Nanobody edits against a Ktedonobacterales TIR domain-containing protein

Target, a TIR domain-containing protein from Ktedonobacterales: MAESPLDVFISYSHKDKVLRDGLSTALSNLQRQNIIHTWYDGDLVPGSEWQKILMHKLTTAHIILLLISADFIASDFCYSKEMGIALERHHKGEACVIPILLRPCDWKGAPFSELQIIPENNKAITKWADRDEAFTEVTNGIRKSIAEFKSRQSRS

Starting nanobody, numbered sequentially rather than by an antibody scheme: EVQLVESGGGLVQPGGSLRLSCAASGRTFGVDIMGWFRQAPGKGRELVASINARTDATYYPDSVEGRFTISRDNAKRMVYLQMNSLRAEDTAVYYCAAVYQTPGGEPYFYWGQGTQVTVSS

Predicted structure:
Amino acid sequence: MAESPLDVFISYSHKDKVLRDGLSTALSNLQRQNIIHTWYDGDLVPGSEWQKILMHKLTTAHIILLLISADFIASDFCYSKEMGIALERHHKGEACVIPILLRPCDWKGAPFSELQIIPENNKAITKWADRDEAFTEVTNGIRKSIAEFKSRQSRS
Amino acid sequence: EVQLVESGGGLVQPGGSLRLSCAASGRTFGVDIMGWFRQAPGKGRELVASINARTDATYYPDSVEGRFTISRDNAKRMVYLQMNSLRAEDTAVYYCAAVYQTPGGEPYFYWGQGTQVTVSS
């Protein structure tokens, strides 16, 4: 009846759990409004049944958030086949991949480096004087991406 | 909290079909994914089908794509696996699984006891 929430897959390094939790709190209004439903992947159990569930999420999610840090870039996921699948879906318009720069790091040359990264001007969330303002900027960016994604879905 | 009971397994010839059923009881609120896994002797469990409990979006690995179909009947609390064009390598114990994720991001699996599927001539 009403629009179903968009599935949001959030990939991050487990070492960034505190920042991930901050983002989760910032997204609560979208979750309570039933605009998004979130699933988190923090490097839990490689090569397990859980890896196959992650493939389900990667192949069906509408929004894919990448929480970028040096630890994320060092992860097996960053250069994995799974990342390639996400980026291919992005280029086909099937999903929207959004890199979010949590901490300053060298991300040039990473598989996602051609995508627009938020916050703007490559200012990592941890470099903002006000963390709430940084997350607000991120949520604004996510809302814009949701609107654009829904617009693409309705043009067929 | 969630209890899962599989049924429908058995012996079938190559090329044949079977339909597995999974009855879910107990607390199913909050389950995100329902899935079917299988485990052949000496091998690890592998996912063969999964379905999003909210949107009905499905996923199949290449090994069964086009041959297996997962479905559910939410009113009856049932999940099904239709298996067609069965092959000897599909022989395994098949398990129904329910996946829940805590707010902290930790996934939990609830597993049934399994049902044996044997494909042999």
């Amino acid at each position: 009846m009403a629009e179903s929430p968009l599935d949001v897959f959030i990939s991050y390094s487990h070492k960034d759990k505190v920042l991930r939790d901050g983002l989760s709190t910032a997204l609560s209004n979208l979750q309570r409004q039933n605009i998004i439903h979130t699933w988190y992947d923090g490097d839990l159990v490689p090569g397990s049944e859980w890896q196959k569930i992650l493939m389900h999420k990667l192949t069906t999610a509408h929004i894919i958030l990448l929480l970028i840090s040096a630890d994320f870039i060092a992860s097996d996921f960053c250069y994995s086949k799974e990342m390639g699948i996400a980026l291919e879906r992005h280029h086909k318009g099937e999903a929207c991949v959004i890199p979010i720069l949590l901490r300053p790091c060298d991300w040039k040359g990473a598989p996602f480096s051609e995508l627009q990264i938020i916050p703007e001007n490559n200012k990592a969330i941890t470099k903002w004087a006000d963390r709430d303002e940084a997350f607000t900027e991120v949520t604004n960016g996510i809302r814009k991406s949701i609107a654009e994604f829904k617009s693409r879905q309705s043009r067929s | 909290e969630v209890q899962l009971v599989e049924s429908g397994g058995g012996l079938v010839q190559p090329g044949g079909s079977l339909r597995l059923s999974c009855a879910a009881s107990g607390r199913t609120f909050g389950v995100d994914i329902m899935g079917w896994f299988r485990q052949a002797p000496g091998k690890g469990r592998e996912l063969v089908a999964s379905i999003n409990a909210r949107t009905d979006a499905t996923y199949y690995p290449d090994s069964v794509e086009g041959r297996f179909t997962i479905s559910r009947d939410n009113a009856k609390r049932m999940v099904y696996l239709q298996m067609n064009s069965l092959r000897a390598e599909d022989t395994a114990v098949y398990y129904c699984a329910a996946v829940y994720q805590t707010p902290g991001g930790e996934p939990y699996f609830y597993w049934g006891q399994g049902t044996q599927v044997t494909v042999s001539s």

All structures and binding changes described here were computed, and none was observed in an experiment.

Trial 1. The edits to the starting binder were D32E in CDR1 and G104D in CDR3. D32 had rested against target W39 and formed a salt bridge with K57, and the backbone of G104 had hydrogen-bonded to target R20. Scored against the target, the variant showed a predicted gain in affinity and became the template. E32 kept the old contacts and added a hydrogen bond to target H37, while D104 kept the backbone bond and formed a salt bridge with target K17. The longer reach at 32 and the new charge pair at 104 could each have helped.

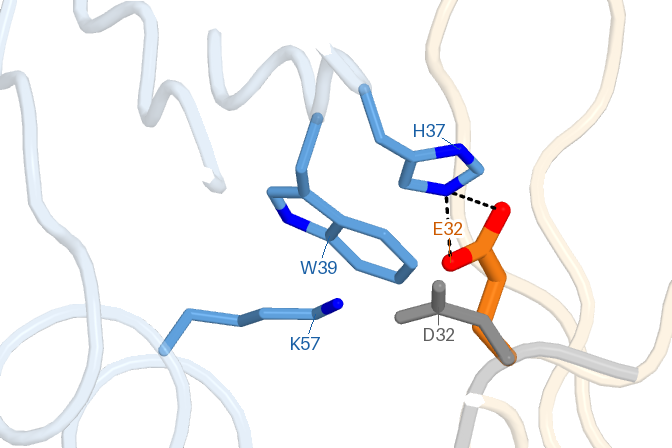
D32E with target H37, W39 and K57, showing the old side chain in gray, the new one in orange and target residues in blue. Only one of the repeated predictions is pictured each time, with dashes for its possible hydrogen bonds; the text goes by what most predictions agree on, which may be fewer bonds.

Trial 2. The edits were T58H in CDR2 and Q101L in CDR3. T58 had only grazed target H56, whereas Q101 had lain against target W39 and Y40 and hydrogen-bonded to the Y40 backbone. After these edits, the predicted affinity was lower, and the template stayed. H58 remained peripheral. L101 touched W39 but lost Y40, and binder E32 lost its salt bridge. Leucine has no side-chain amide to pair with the backbone of this target strand, which was a likely cost.

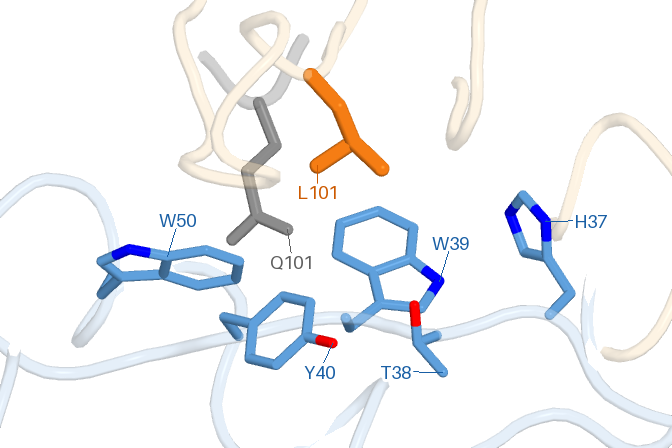
Q101L with target H37, T38, W39, Y40 and W50.

Trial 3. S50R in CDR2 was combined with P107G in CDR3. S50 had hydrogen-bonded to target H56, and P107 had sat against target W39 and W50. If tested, this variant would be expected to come out far behind the template, and it was dropped. No reliable complex was predicted, so there were no new contacts to read. Arginine may have been too large for the space beside H56, and glycine would have removed both proline's rigidity and its contact with the tryptophans.

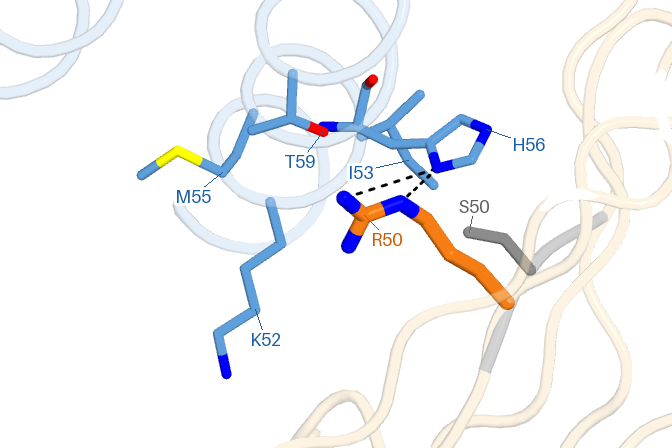
S50R with target K52, I53, M55, H56 and T59.

Trial 4. The edits were A57L in CDR2 and F109M in CDR3. A57 had touched target T60, and F109 had covered E49, W50 and I53 on a target helix. In the model, the pair seemed not to matter for binding, and the template was unchanged. L57 stayed against T60 and made a backbone hydrogen bond to target H56, while M109 retained only W50. Both positions may tolerate other hydrophobic side chains, or a gain at one may have offset a loss at the other.

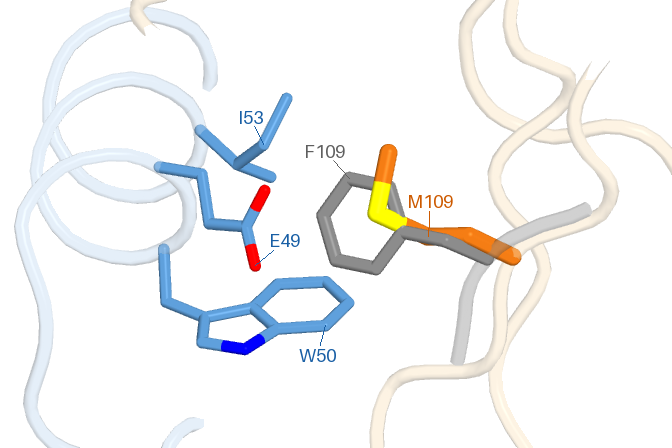
F109M with target E49, W50 and I53.

Trial 5. Q101I and P107I both fell in CDR3. Q101 had engaged target W39 and Y40, including the Y40 backbone, and P107 had met target W39 and W50. The edits were expected to weaken binding greatly and were not kept. The variant could not be placed on the target with confidence. Like leucine in trial 2, isoleucine at 101 could not supply the side-chain hydrogen bond, and replacing proline may also have altered the shape of the loop.

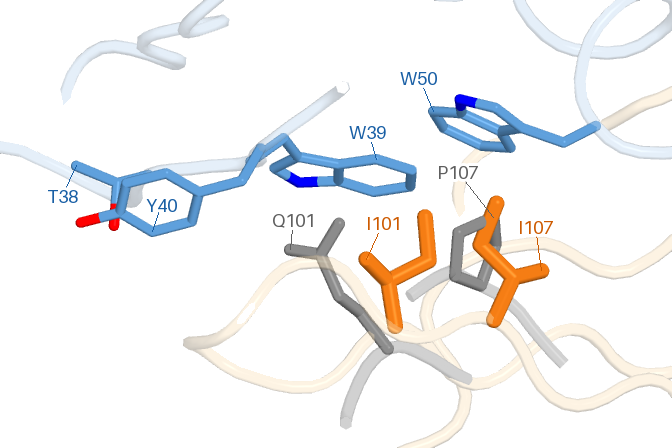
Q101I and P107I with target T38, W39, Y40 and W50.

Trial 6. The edits were N52T in CDR2 and V99F in CDR3. In the template, N52 had made only glancing contact with target D7, H56 and K57, and V99 had touched target I53. The bottom line was improved predicted binding, and this variant became the template. T52 hydrogen-bonded to target H56 and leaned on W39, while F99 reached K57 as well as I53. Binder E32 lost its K57 salt bridge but gained a hydrogen bond to W39, and binder R54 bonded to the backbone of target P5. A compact hydroxyl side chain plausibly suited position 52, though its share could not be separated from that of the phenylalanine.

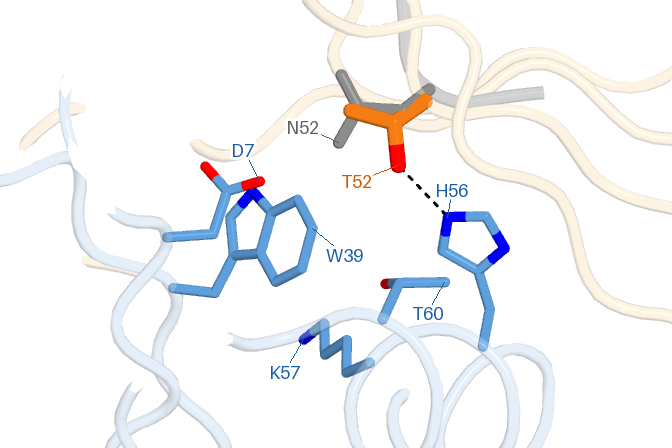
N52T with target D7, W39, H56, K57 and T60.

Trial 7. F99N and F109P changed the two ends of CDR3. F99 had contacted target I53 and K57, and F109 had lain along target E49, K52 and I53. Against the target, the variant showed a large predicted loss in affinity and was set aside. Its binding geometry was too uncertain to interpret. Removing both rings probably left I53 poorly covered, and proline may have distorted the binder's backbone.

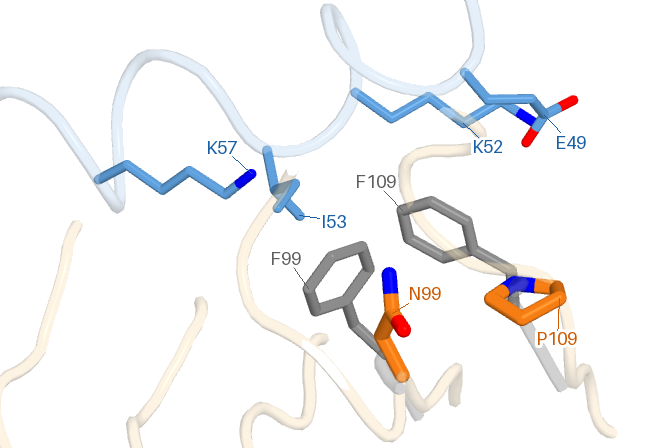
F109P and F99N, with the variant laid onto the earlier design's pose, beside target E49, K52, I53 and K57.

Trial 8. S50R was paired with I51M, its neighbor in CDR2. S50 had sat against target H56 and hydrogen-bonded to it, while I51 had scarcely reached that residue. With these edits, the computed affinity was much lower, and the template stood. No trustworthy pose emerged. Arginine at 50 had now fared badly with two different partners, suggesting that a long cationic side chain did not fit against H56, although it was never tried alone.

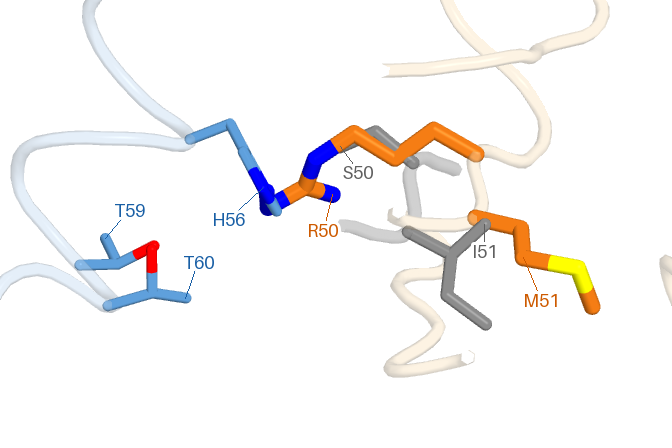
S50R and I51M with target H56, T59 and T60.

Trial 9. The edits were T52H in CDR2 and D104Q in CDR3. T52 had touched target W39 and hydrogen-bonded to H56. In this template, D104 had contributed only a backbone hydrogen bond to target R20. The variant was predicted to finish well behind the template and was discarded. The model settled on no dependable complex. An imidazole ring may have crowded the space between W39 and H56, but the loss of negative charge near target K17 and R20 could also have mattered.

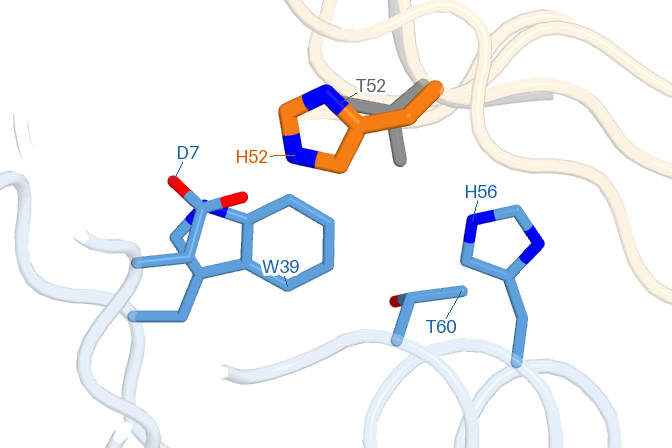
T52H with target D7, W39, H56 and T60.

Trial 10. E32T in CDR1 accompanied T52Q in CDR2. E32 had hydrogen-bonded to H37 and W39 on a target strand, and T52 had spanned target W39 and H56. The pair seemed to hurt modelled binding severely and was not carried forward. The binder's placement was again uncertain. Threonine was probably too short to replace glutamate's bonds, while glutamine may have been too long for position 52.

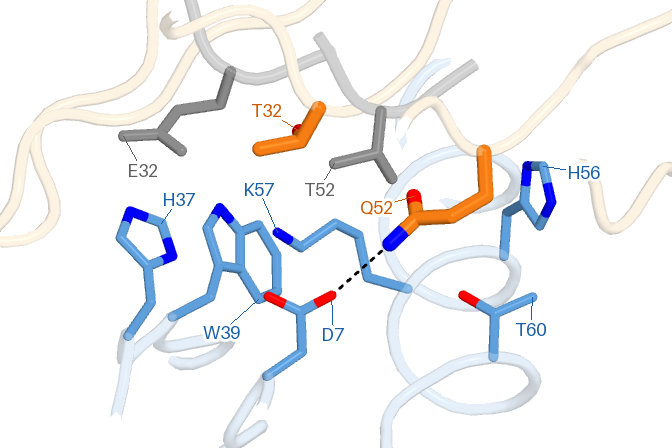
T52Q and E32T with target D7, H37, W39, H56, K57 and T60.

Trial 11. The edits were I33L in CDR1 and F99L in CDR3. I33 had rested on target I53 and H56, and F99 on target I53 and K57. These edits were expected to weaken binding, so the template remained. L33 kept the same partners, and L99 exchanged K57 for W39. Binder E32 regained its K57 salt bridge but lost its hydrogen bond to W39, and binder T52 lost touch with W39. The contacts offered no clear explanation for the decline.

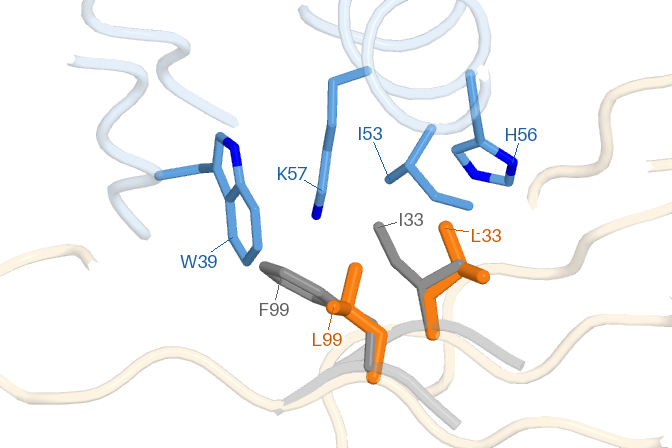
I33L and F99L with target W39, I53, H56 and K57.

Trial 12. I33V in CDR1 was combined with Y59I in CDR2. I33 had contacted target I53 and H56, and Y59 had stretched across M55, H56 and T59 of the target helix. The net prediction was much poorer binding, and the variant was dropped. V33 no longer reached H56. I59 touched target K52 and H56 but gave up M55 and T59, and binder S50 fitted less closely against H56. The two smaller side chains probably left this helix face undercovered.

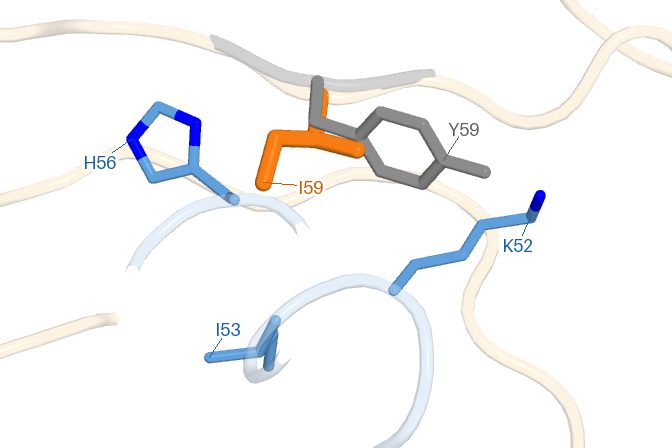
Y59I, with the old binder laid onto the new pose, beside target K52, I53 and H56.

Trial 13. The edits were E32D in CDR1, a return to the starting residue, and Y59F in CDR2. E32 had hydrogen-bonded to target H37 and W39, and Y59 had covered target M55, H56 and T59. The variant registered a predicted loss in affinity and did not replace the template. F59 preserved the ring's contacts, but D32 lost its hydrogen bonds and merely brushed W39. Binder R54 also lost its bond to target P5. The shorter acid was the likelier cause, consistent with trial 1, though a role for the tyrosine hydroxyl was not excluded.

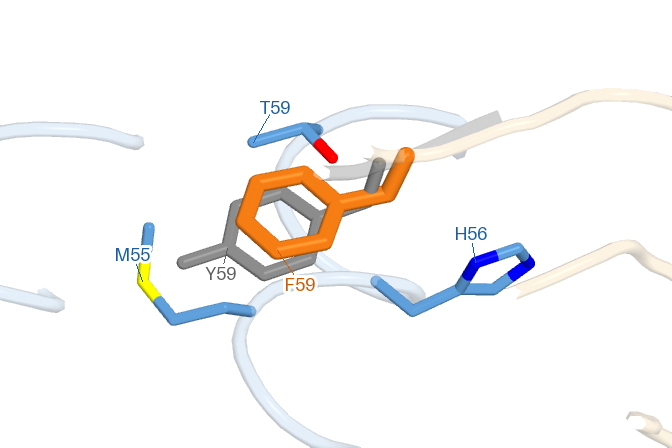
Y59F with target M55, H56 and T59.

Trial 14. I33R in CDR1 came with F109G in CDR3. I33 had lain against target I53 and H56, and F109 against target E49, K52 and I53. After these edits, the modelled affinity was far lower, and the template was retained. No credible docking was found. Arginine would have brought a positive charge to a largely nonpolar spot near target K57, and glycine would have removed even the partial cover that methionine gave in trial 4.

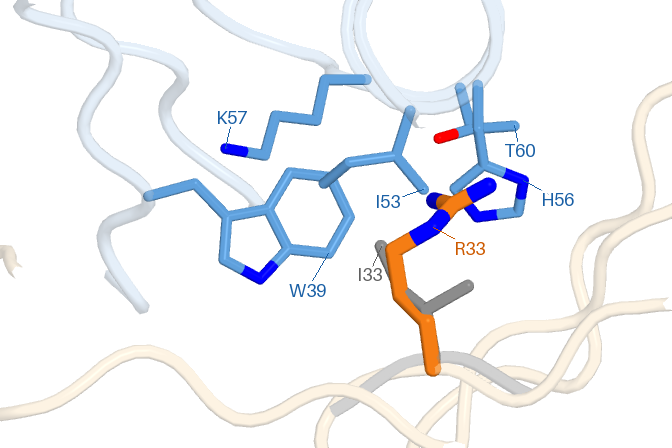
I33R, with the variant laid onto the earlier design's pose, beside target W39, I53, H56, K57 and T60.

Trial 15. The edits were T52V in CDR2 and D104I in CDR3. T52 had met target W39 and hydrogen-bonded to H56, and the D104 backbone had bonded to target R20. In a test, the variant would be expected to trail the template by a wide margin, and it was not kept. The prediction yielded no well-defined complex. Valine resembles threonine in shape but lacks its hydroxyl, so polarity may have mattered at 52 as well as size. However, as in trial 9, D104 had been replaced too and could have accounted for the result.

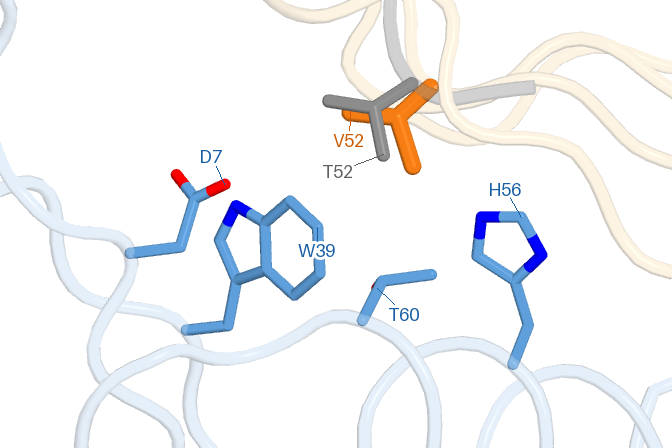
T52V with target D7, W39, H56 and T60.

Trial 16. The CDR3 edits were F99V, restoring the starting residue, and G105Y. F99 had contacted target I53 and K57, while G105 had only skimmed target Y40 and W50. In the model, the pair seemed to help binding, and the variant became the template. Y105 settled against target R20, S24 and Y40 and hydrogen-bonded to S24. V99 made only faint contact with target W39 and I53, and binder D104 lost its bond to R20. The tyrosine probably drove the gain by covering surface that glycine could not reach, and a ring at 99 appeared dispensable in its presence.

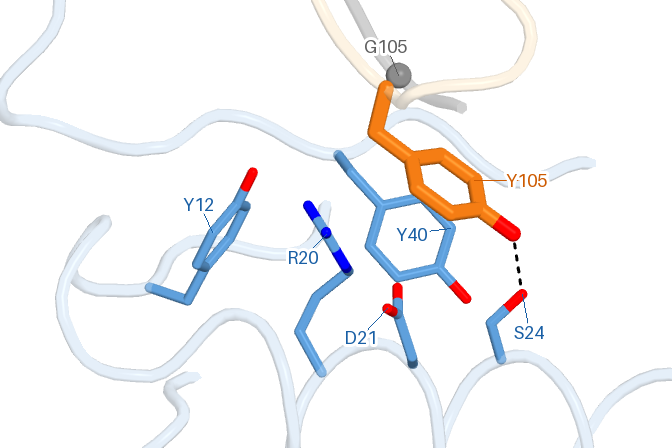
G105Y with target Y12, R20, D21, S24 and Y40.

The best design overall came from trial 16 and carried D32E, N52T, G104D and G105Y. It had a confidently modelled interface and was predicted to bind far better than the starting nanobody.

Final sequence: EVQLVESGGGLVQPGGSLRLSCAASGRTFGVEIMGWFRQAPGKGRELVASITARTDATYYPDSVEGRFTISRDNAKRMVYLQMNSLRAEDTAVYYCAAVYQTPDYEPYFYWGQGTQVTVSS

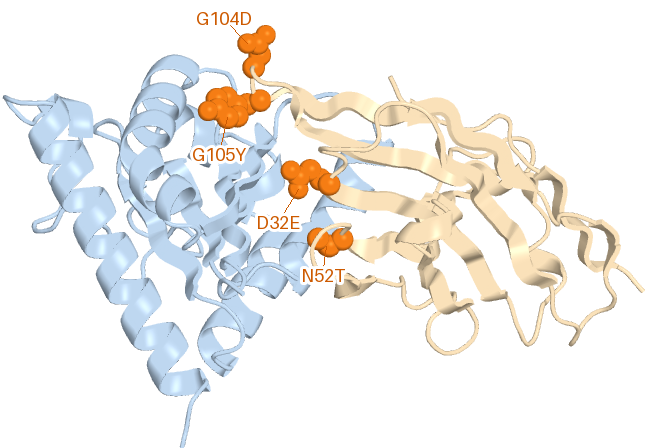
The whole final complex, with the target in pale blue, the binder in pale orange and the side chains that differ from the start as orange spheres.

The predictions favored a binder that covered the target helix from E49 to T60 with hydrophobic and aromatic side chains. Binder I33 lay against I53, H56 and K57, Y59 against M55, H56 and T59, P107 against W50, and F109 against E49, W50 and I53. Framework residues F37, L47 and W111 completed the cover at target E49 and K52. Target H56 appeared best served by the small hydroxyl side chains of binder S50 and T52.

Beyond that helix, the predictions favored polar groups with the right reach: binder E32 for target H37, R54 for target D7, and Q101 for the backbone of target Y40. They also favored a tyrosine at 105 against target R20, S24 and Y40, and an acidic CDR3 tip, where E106 paired with target K17 in the final model.

The changes to avoid, all inferred from paired edits, were arginine at 33 or 50, bulky or nonpolar residues at 52, shorter side chains at 32, aliphatic replacements for Y59 or Q101, replacement of P107, and glycine or proline at 109.